# Designing a minibinder against a polymerase nucleotidyl transferase domain-containing protein

Target sequence (possibly a single domain of the protein): MEQVVRDKKWWQLISVARLFQYLPFIDLVFGSGSLVLGRVRQESDLDVLTVARSGRLYIARFFCLLTFGLLGKRTHMDRLNEGLCFNHILTKEVFRLPEPHYEYDHLLYNNLVPIYGSEVLINEFYQVNNDWLGEVRRFEDDLRYYNEVHFLKRGVEALLSGKLGDWLEGVLMKIQLRKIKRSIVRYSNEDSIVCCNEKEVKLWFNPNSKNG

Starting minibinder: NEAVREFVRAFGLTEENLEELKEAIANDEAFYRAFRLFFDDGDDEIDEEDVEEFKEKMKEIVEKLMEAVEEQ

Computed backbone of the complex, before any changes:
Amino acid sequence: MEQVVRDKKWWQLISVARLFQYLPFIDLVFGSGSLVLGRVRQESDLDVLTVARSGRLYIARFFCLLTFGLLGKRTHMDRLNEGLCFNHILTKEVFRLPEPHYEYDHLLYNNLVPIYGSEVLINEFYQVNNDWLGEVRRFEDDLRYYNEVHFLKRGVEALLSGKLGDWLEGVLMKIQLRKIKRSIVRYSNEDSIVCCNEKEVKLWFNPNSKNG
Amino acid sequence: NEAVREFVRAFGLTEENLEELKEAIANDEAFYRAFRLFFDDGDDEIDEEDVEEFKEKMKEIVEKLMEAVEEQ
């Protein structure tokens, strides 16, 4: 029963992971949360740790939420309990997890599973955290890993690489931060771990529930 | 610039389909539905000011693409 649910959840995540080849400014994606910790339940979200291009976090988040919102929403009253949850998006500047490192941080970061991105960037992520991480999983031969970049993605990235992209990033950041701040007021509590700025969005409103 | 022209050619963008996109952006019902899917993580109401600001930026992007199509 548990293995069947875990296998289904992994299949769901991997089946959509190929979409990241089309999503502008998404440079790296890890499977995260209860799925990688072997604690996933049928009602669990599929948590991911996402790395966006520097200066393009909110554009990248927009494309992720739009794409997976269209794919992951159920037509019934159920929550998005089988969809991808983008509760942690960061840029290269914040690859290093700041101290203190709690037990959950050790457990999670040592069990992240690369599902999309370049080998160079994945290794850089592990390298900047090397002093506190244990042995990380080998990923290059993992069938869950995908690293292609579609020409449509390159095209949109080229279109939005300059001043037009800077302005769109500013607008999307303004809009998204208003929504995030309302969500923080509504859903956060004393145990929540939240951060939202130009380099990182972390929205862990109920971190204890992620254990399963 | 060259990257924008390559994008225009790769997607087969024409003045006609860009005008259709511009009309779709102006269609409040369709735009609000897409915007809500993007920004809605609960029962929160969408801020009208945010919607209009995003519409204006999207229109600006479409205008830049139309300029690139005309220069081909």

All structures and binding effects described here were inferred by computation, not observed in experiments.

## 1. F39Y, D44Y and D50N

The first variant combined binder substitutions F39Y in helix 3, D44Y in the following loop and D50N in helix 4. It ranked worse than the starting design, which remained the reference. Two negative charges gave way to neutral groups, but neither design had a reliable placement on the target, so contacts could not explain the result.

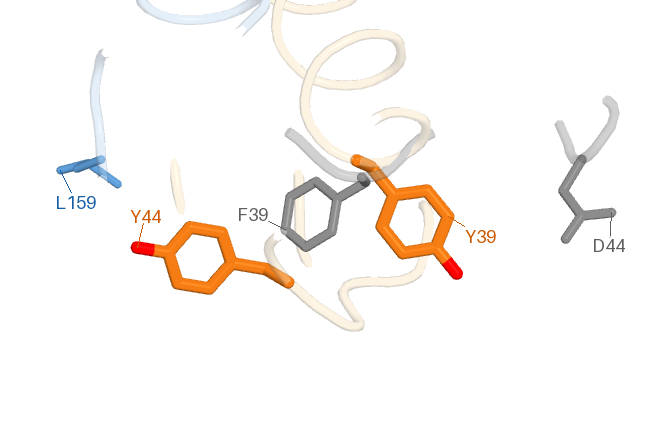
F39Y and D44Y with target L159, the old binder overlaid on the new pose; old side chains are gray, new ones orange and target residues blue. In every panel, a dashed line is a polar contact in that particular model; the discussion ignores those that don't recur across predictions.

## 2. E53A

With E53A alone, the binder underperformed in silico. Alanine removed a charge from helix 4 and usually suits a helix well, but the binder's position stayed uncertain.

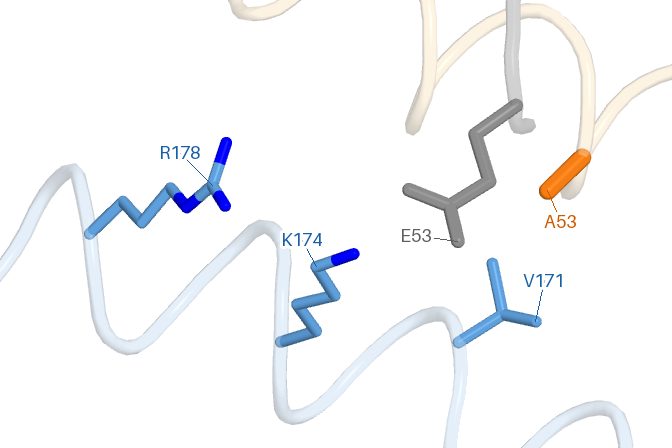
E53A with target V171, K174 and R178.

## 3. F39Y, D41T and D44R

F39Y, together with the loop substitutions D41T and D44R, ranked worse. The loop lost two acidic groups and gained a basic one, a considerable shift in charge whose effect could not be separated from the tyrosine's.

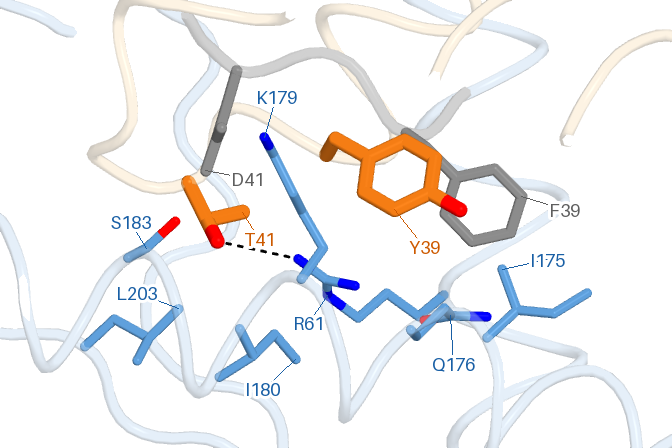
F39Y and D41T with target residues including I175, Q176 and K179.

## 4. A3F, E49Y and F54Y

This variant placed A3F in helix 1 and E49Y and F54Y in helix 4, and it underperformed in silico. Aromatic rings offer broad surfaces for packing, yet these produced no dependable binding mode.

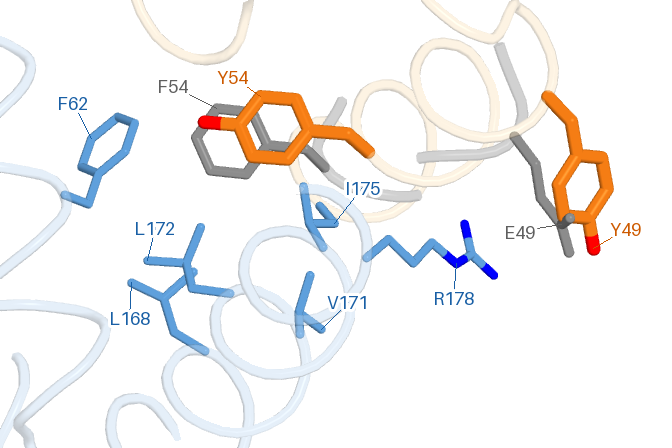
F54Y and E49Y with target residues including V171, L172 and R178.

## 5. F7Y, E45Y and E53Q

The ranking worsened with F7Y in helix 1, E45Y in the loop and E53Q in helix 4. A ring gained a hydroxyl and two glutamates became neutral, with no trustworthy contacts to show which mattered.

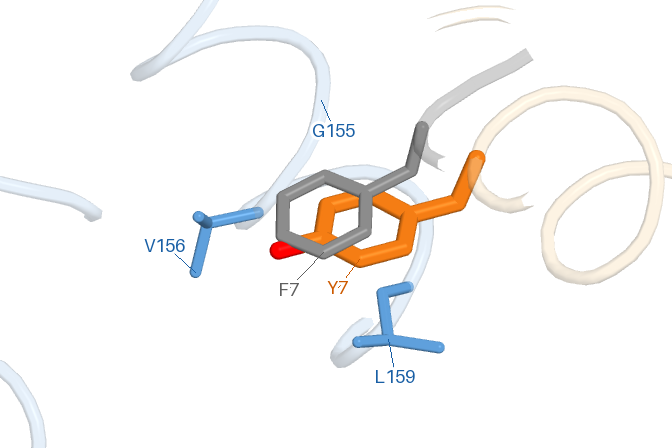
F7Y with target G155, V156 and L159.

## 6. F54L

F54L ranked about level with the reference and was not kept. Leucine preserved the hydrophobic character of this helix 4 position in a smaller side chain, and the docking remained unresolved.

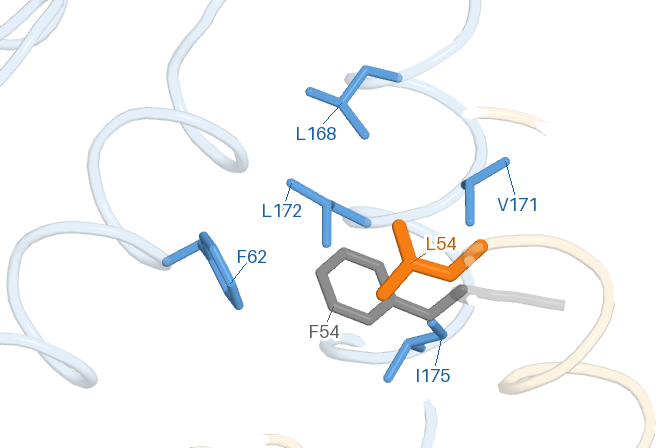
F54L with target F62, L168, V171, L172 and I175.

## 7. F38L, D44G and E53A

Combining F38L in helix 3 with D44G and E53A gave a variant that underperformed in silico. All three side chains shrank, and glycine may have loosened the loop. E53A had already fared poorly alone, so this said little about its companions.

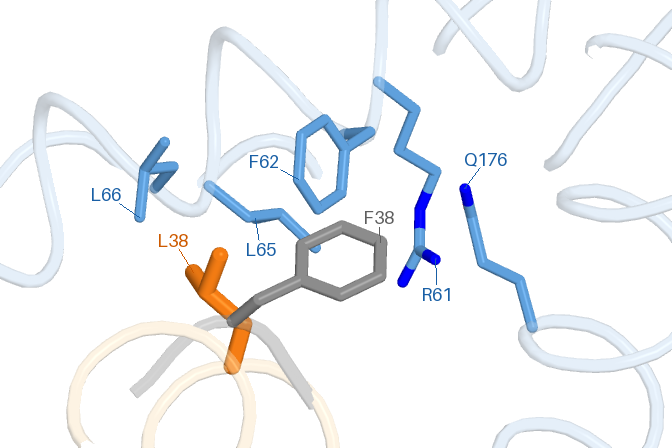
F38L with target residues including F62, L65 and L66.

## 8. F11D, A34L and D41S

F11D in helix 1, A34L in helix 3 and D41S in the loop together ranked worse. Replacing phenylalanine with aspartate can be costly wherever the ring is buried, though the uncertain pose left that a guess.

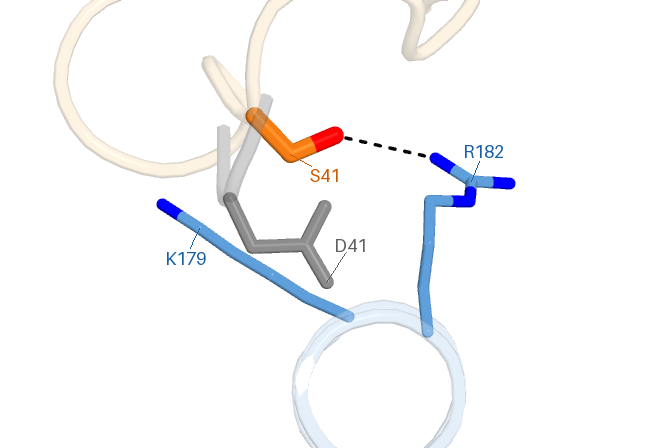
D41S with target K179 and R182, the old binder overlaid on the new pose.

## 9. L37N, F39W and E53R

Carrying L37N and F39W in helix 3 and E53R in helix 4, the binder underperformed in silico. A leucine turned polar, a ring grew and a charge reversed, without any clear interface emerging.

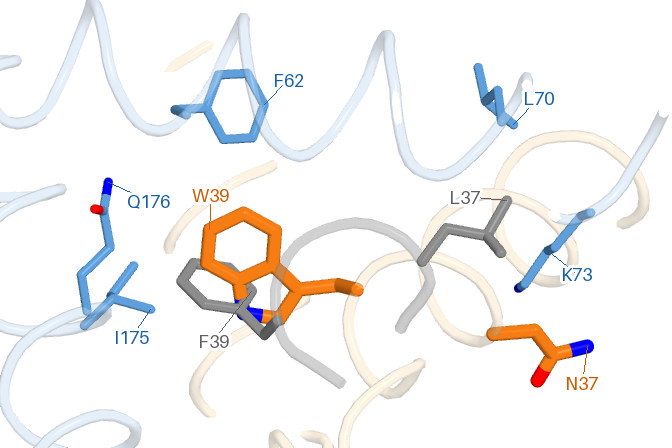
F39W and L37N with target residues including F62, L70 and I175.

## 10. A3W

A3W by itself ranked worse. Tryptophan added a large aromatic surface near the start of helix 1, but did not give the binder a well-defined site.

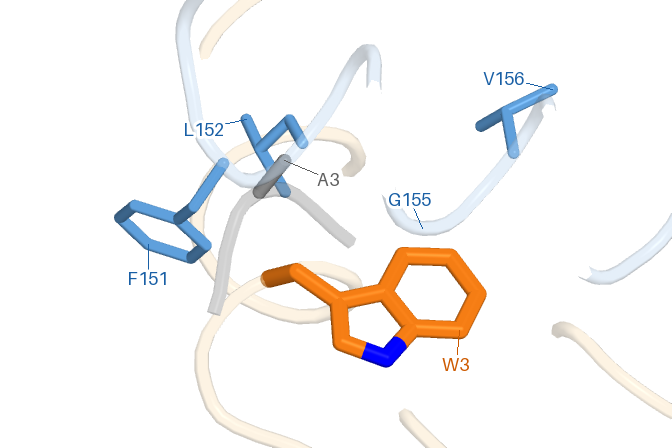
A3W with target F151, L152, G155 and V156, the old binder overlaid on the new pose.

## 11. F35M, F38H and F39H

Three substitutions in helix 3, F35M, F38H and F39H, led to a worse ranking. Flexible methionine and polar histidines replaced a phenylalanine cluster. Losing hydrophobic surface may have hurt, although no reliable contacts were available to support this.

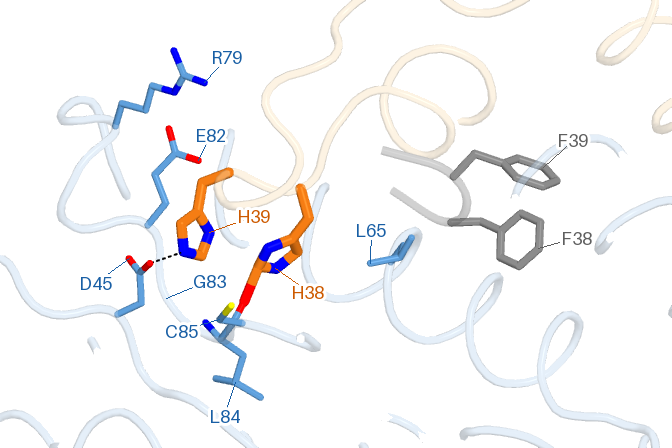
F39H and F38H with target residues including L65, R79 and L84, the old binder overlaid on the new pose.

## 12. F7Y, D40N and E53Q

F7Y and E53Q returned, now with D40N in the loop, and the variant underperformed in silico. The two amides kept roughly the shapes of the acids they replaced while dropping their charges. Placement was still ambiguous.

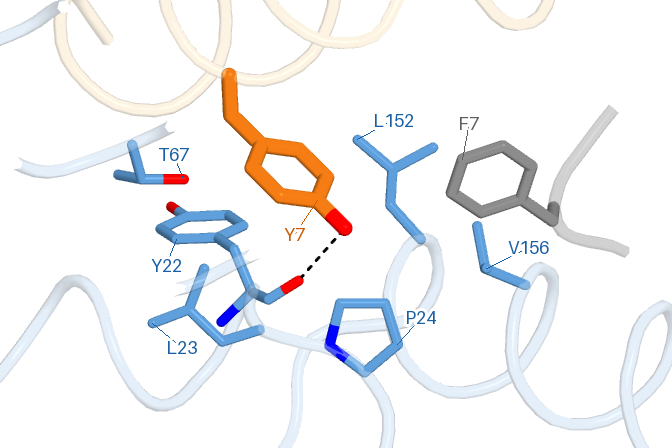
F7Y with target residues including Y22, L152 and V156, the old binder overlaid on the new pose.

## 13. A3L

The single substitution A3L ranked worse. Like tryptophan before it, leucine added hydrophobic bulk at position 3 without settling the binder, suggesting that extra size was not what this position lacked.

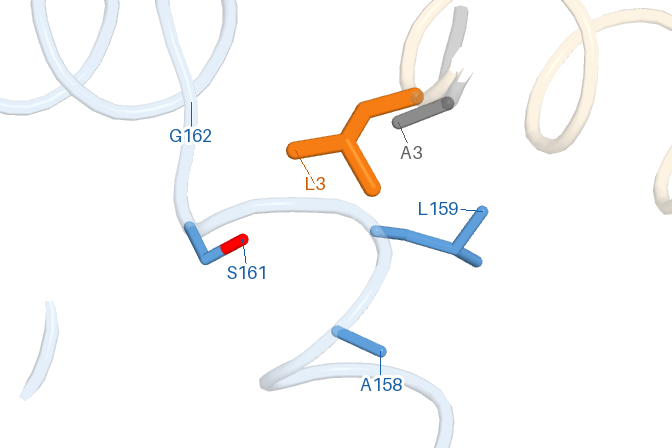
A3L with target A158, L159, S161 and G162, the old binder overlaid on the new pose.

## 14. A10V, F38L and D40G

With A10V in helix 1, F38L in helix 3 and D40G in the loop, the design underperformed in silico. Valine suits helices less well than alanine, and glycine adds flexibility, but no credible pose tied either effect to the outcome. The starting design was still the reference.

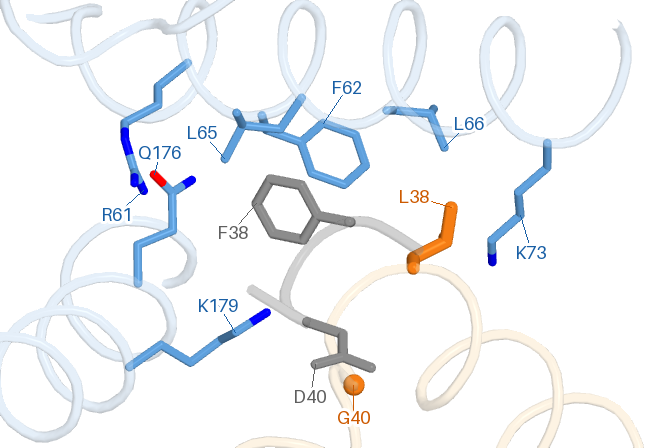
F38L and D40G with target residues including F62, L66 and K179.

## 15. K57V

K57V, in helix 4, improved the modelled interface by a large margin and became the new reference. With lysine here, the binder had lacked a convincing placement. With valine it adopted a defined pose, and the new side chain nestled against target W167 and L168.

Those helical target residues present an aromatic ring and a branched hydrocarbon. Burying lysine against them would probably strip water from its charged tip without supplying a partner, whereas valine is compact and entirely nonpolar. As the only substitution, K57V earned the credit, although losing the charge and gaining the packing could both have contributed.

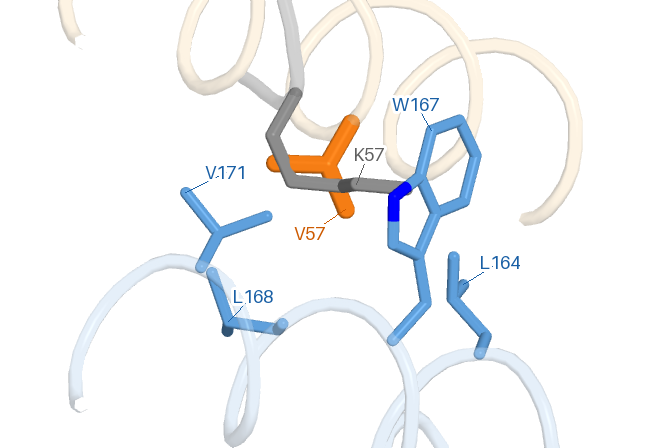
K57V with target L164, W167, L168 and V171.

## 16. D50Y

When D50Y was added to the V57 reference, the modelled interface deteriorated, and aspartate was retained. Binder D50, in helix 4, had rested against target I175 and formed a salt bridge with R178. Tyrosine still touched I175 and also reached K174, but could not supply the charge pair.

Elsewhere, binder D41 gained a salt bridge to target K179, binder E45 a backbone hydrogen bond with target R178, and binder E53 a hydrogen bond to target W167. These did not rescue the variant, suggesting that an acid facing R178 was worth more than an added ring.

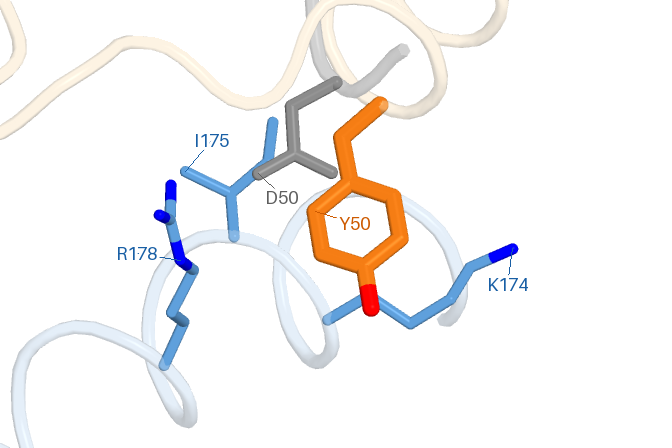
D50Y with target K174, I175 and R178.

## 17. F38L, E53S and E56A

F38L in helix 3, with E53S and E56A in helix 4, outperformed the V57 reference in silico, and all three were kept. Binder L38 lay against target F62 and L66, as phenylalanine had. S53 preserved the contact with target V171 but gave up glutamate's salt bridge to K174. A56 stayed against target W167.

The salt bridge to target R182 also passed from binder D43 to D44, and binder K64 lost touch with target L159.

Trimming two glutamates may have spared the binder from holding charges beside a hydrophobic surface, but none of the three substitutions was isolated. F38L had appeared in worse-ranking variants, and E53A had underperformed alone. Those all lacked V57, so any benefit may depend on the binder already being seated.

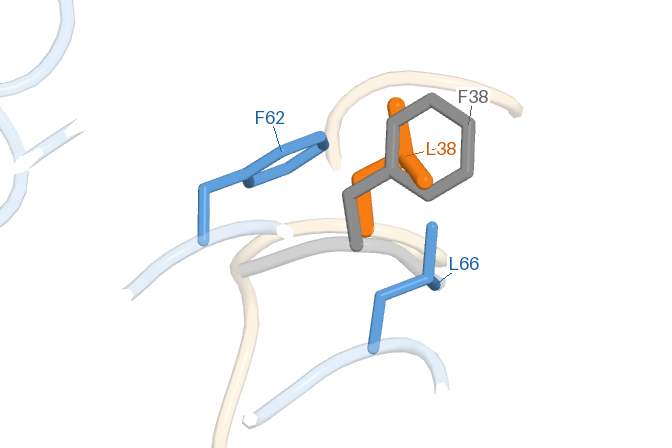
F38L with target F62 and L66.

## The best design

The best design carried F38L, E53S, E56A and K57V. It ranked far better than the start and had a confidently predicted interface.

Final sequence: NEAVREFVRAFGLTEENLEELKEAIANDEAFYRAFRLLFDDGDDEIDEEDVESFKAVMKEIVEKLMEAVEEQ

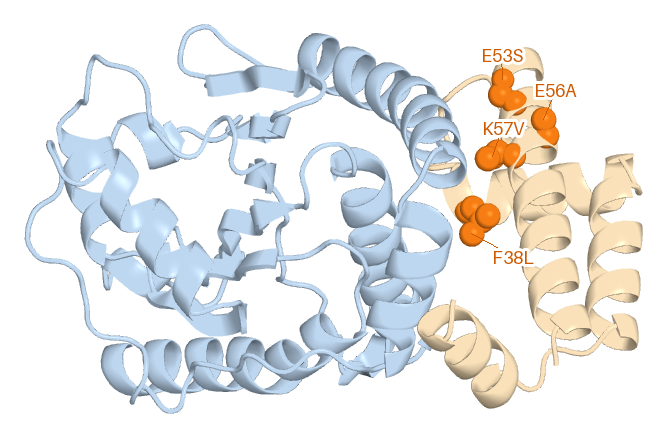
The final complex, with the target pale blue, the binder pale orange and side chains that differ from the start as orange spheres.

## What this target wants from a binder

The predictions favor nonpolar coverage of the target's helical hydrophobic surface. The clearest preference was at binder position 57, where valine, facing target W167 and L168, far outperformed lysine. Nearby, binder F54 covered target V171 and L172, I61 met L160 and L164, and L65 met L159. Small S53 and A56 fitted against target V171 and W167, though their evidence was shared with F38L.

Two other binder helices extended this coverage. In helix 3, F35, L38 and F39 together engaged target F62, L66, L172 and I175, and F39 made a backbone hydrogen bond with K179. In helix 1, V4, F7, A10 and F11 covered target F151, L152, V156, A158 and L159. These hydrophobic roles rest mainly on the final model rather than on individual tests.

At the target's basic patch, the predictions favor acids. Binder D44 paired with target K179 and R182, D47 and D50 with R178, and E49 with K174. Only D50 was tested alone in a defined pose.

The predictions argue against lysine at binder position 57 and against trading the acid at 50 for tyrosine. More tentatively, since those designs never docked reliably, they disfavor extra bulk at position 3. Overall, they favor nonpolar side chains on the hydrophobic surface, with negative charges placed where the target's lysines and arginines can pair with them.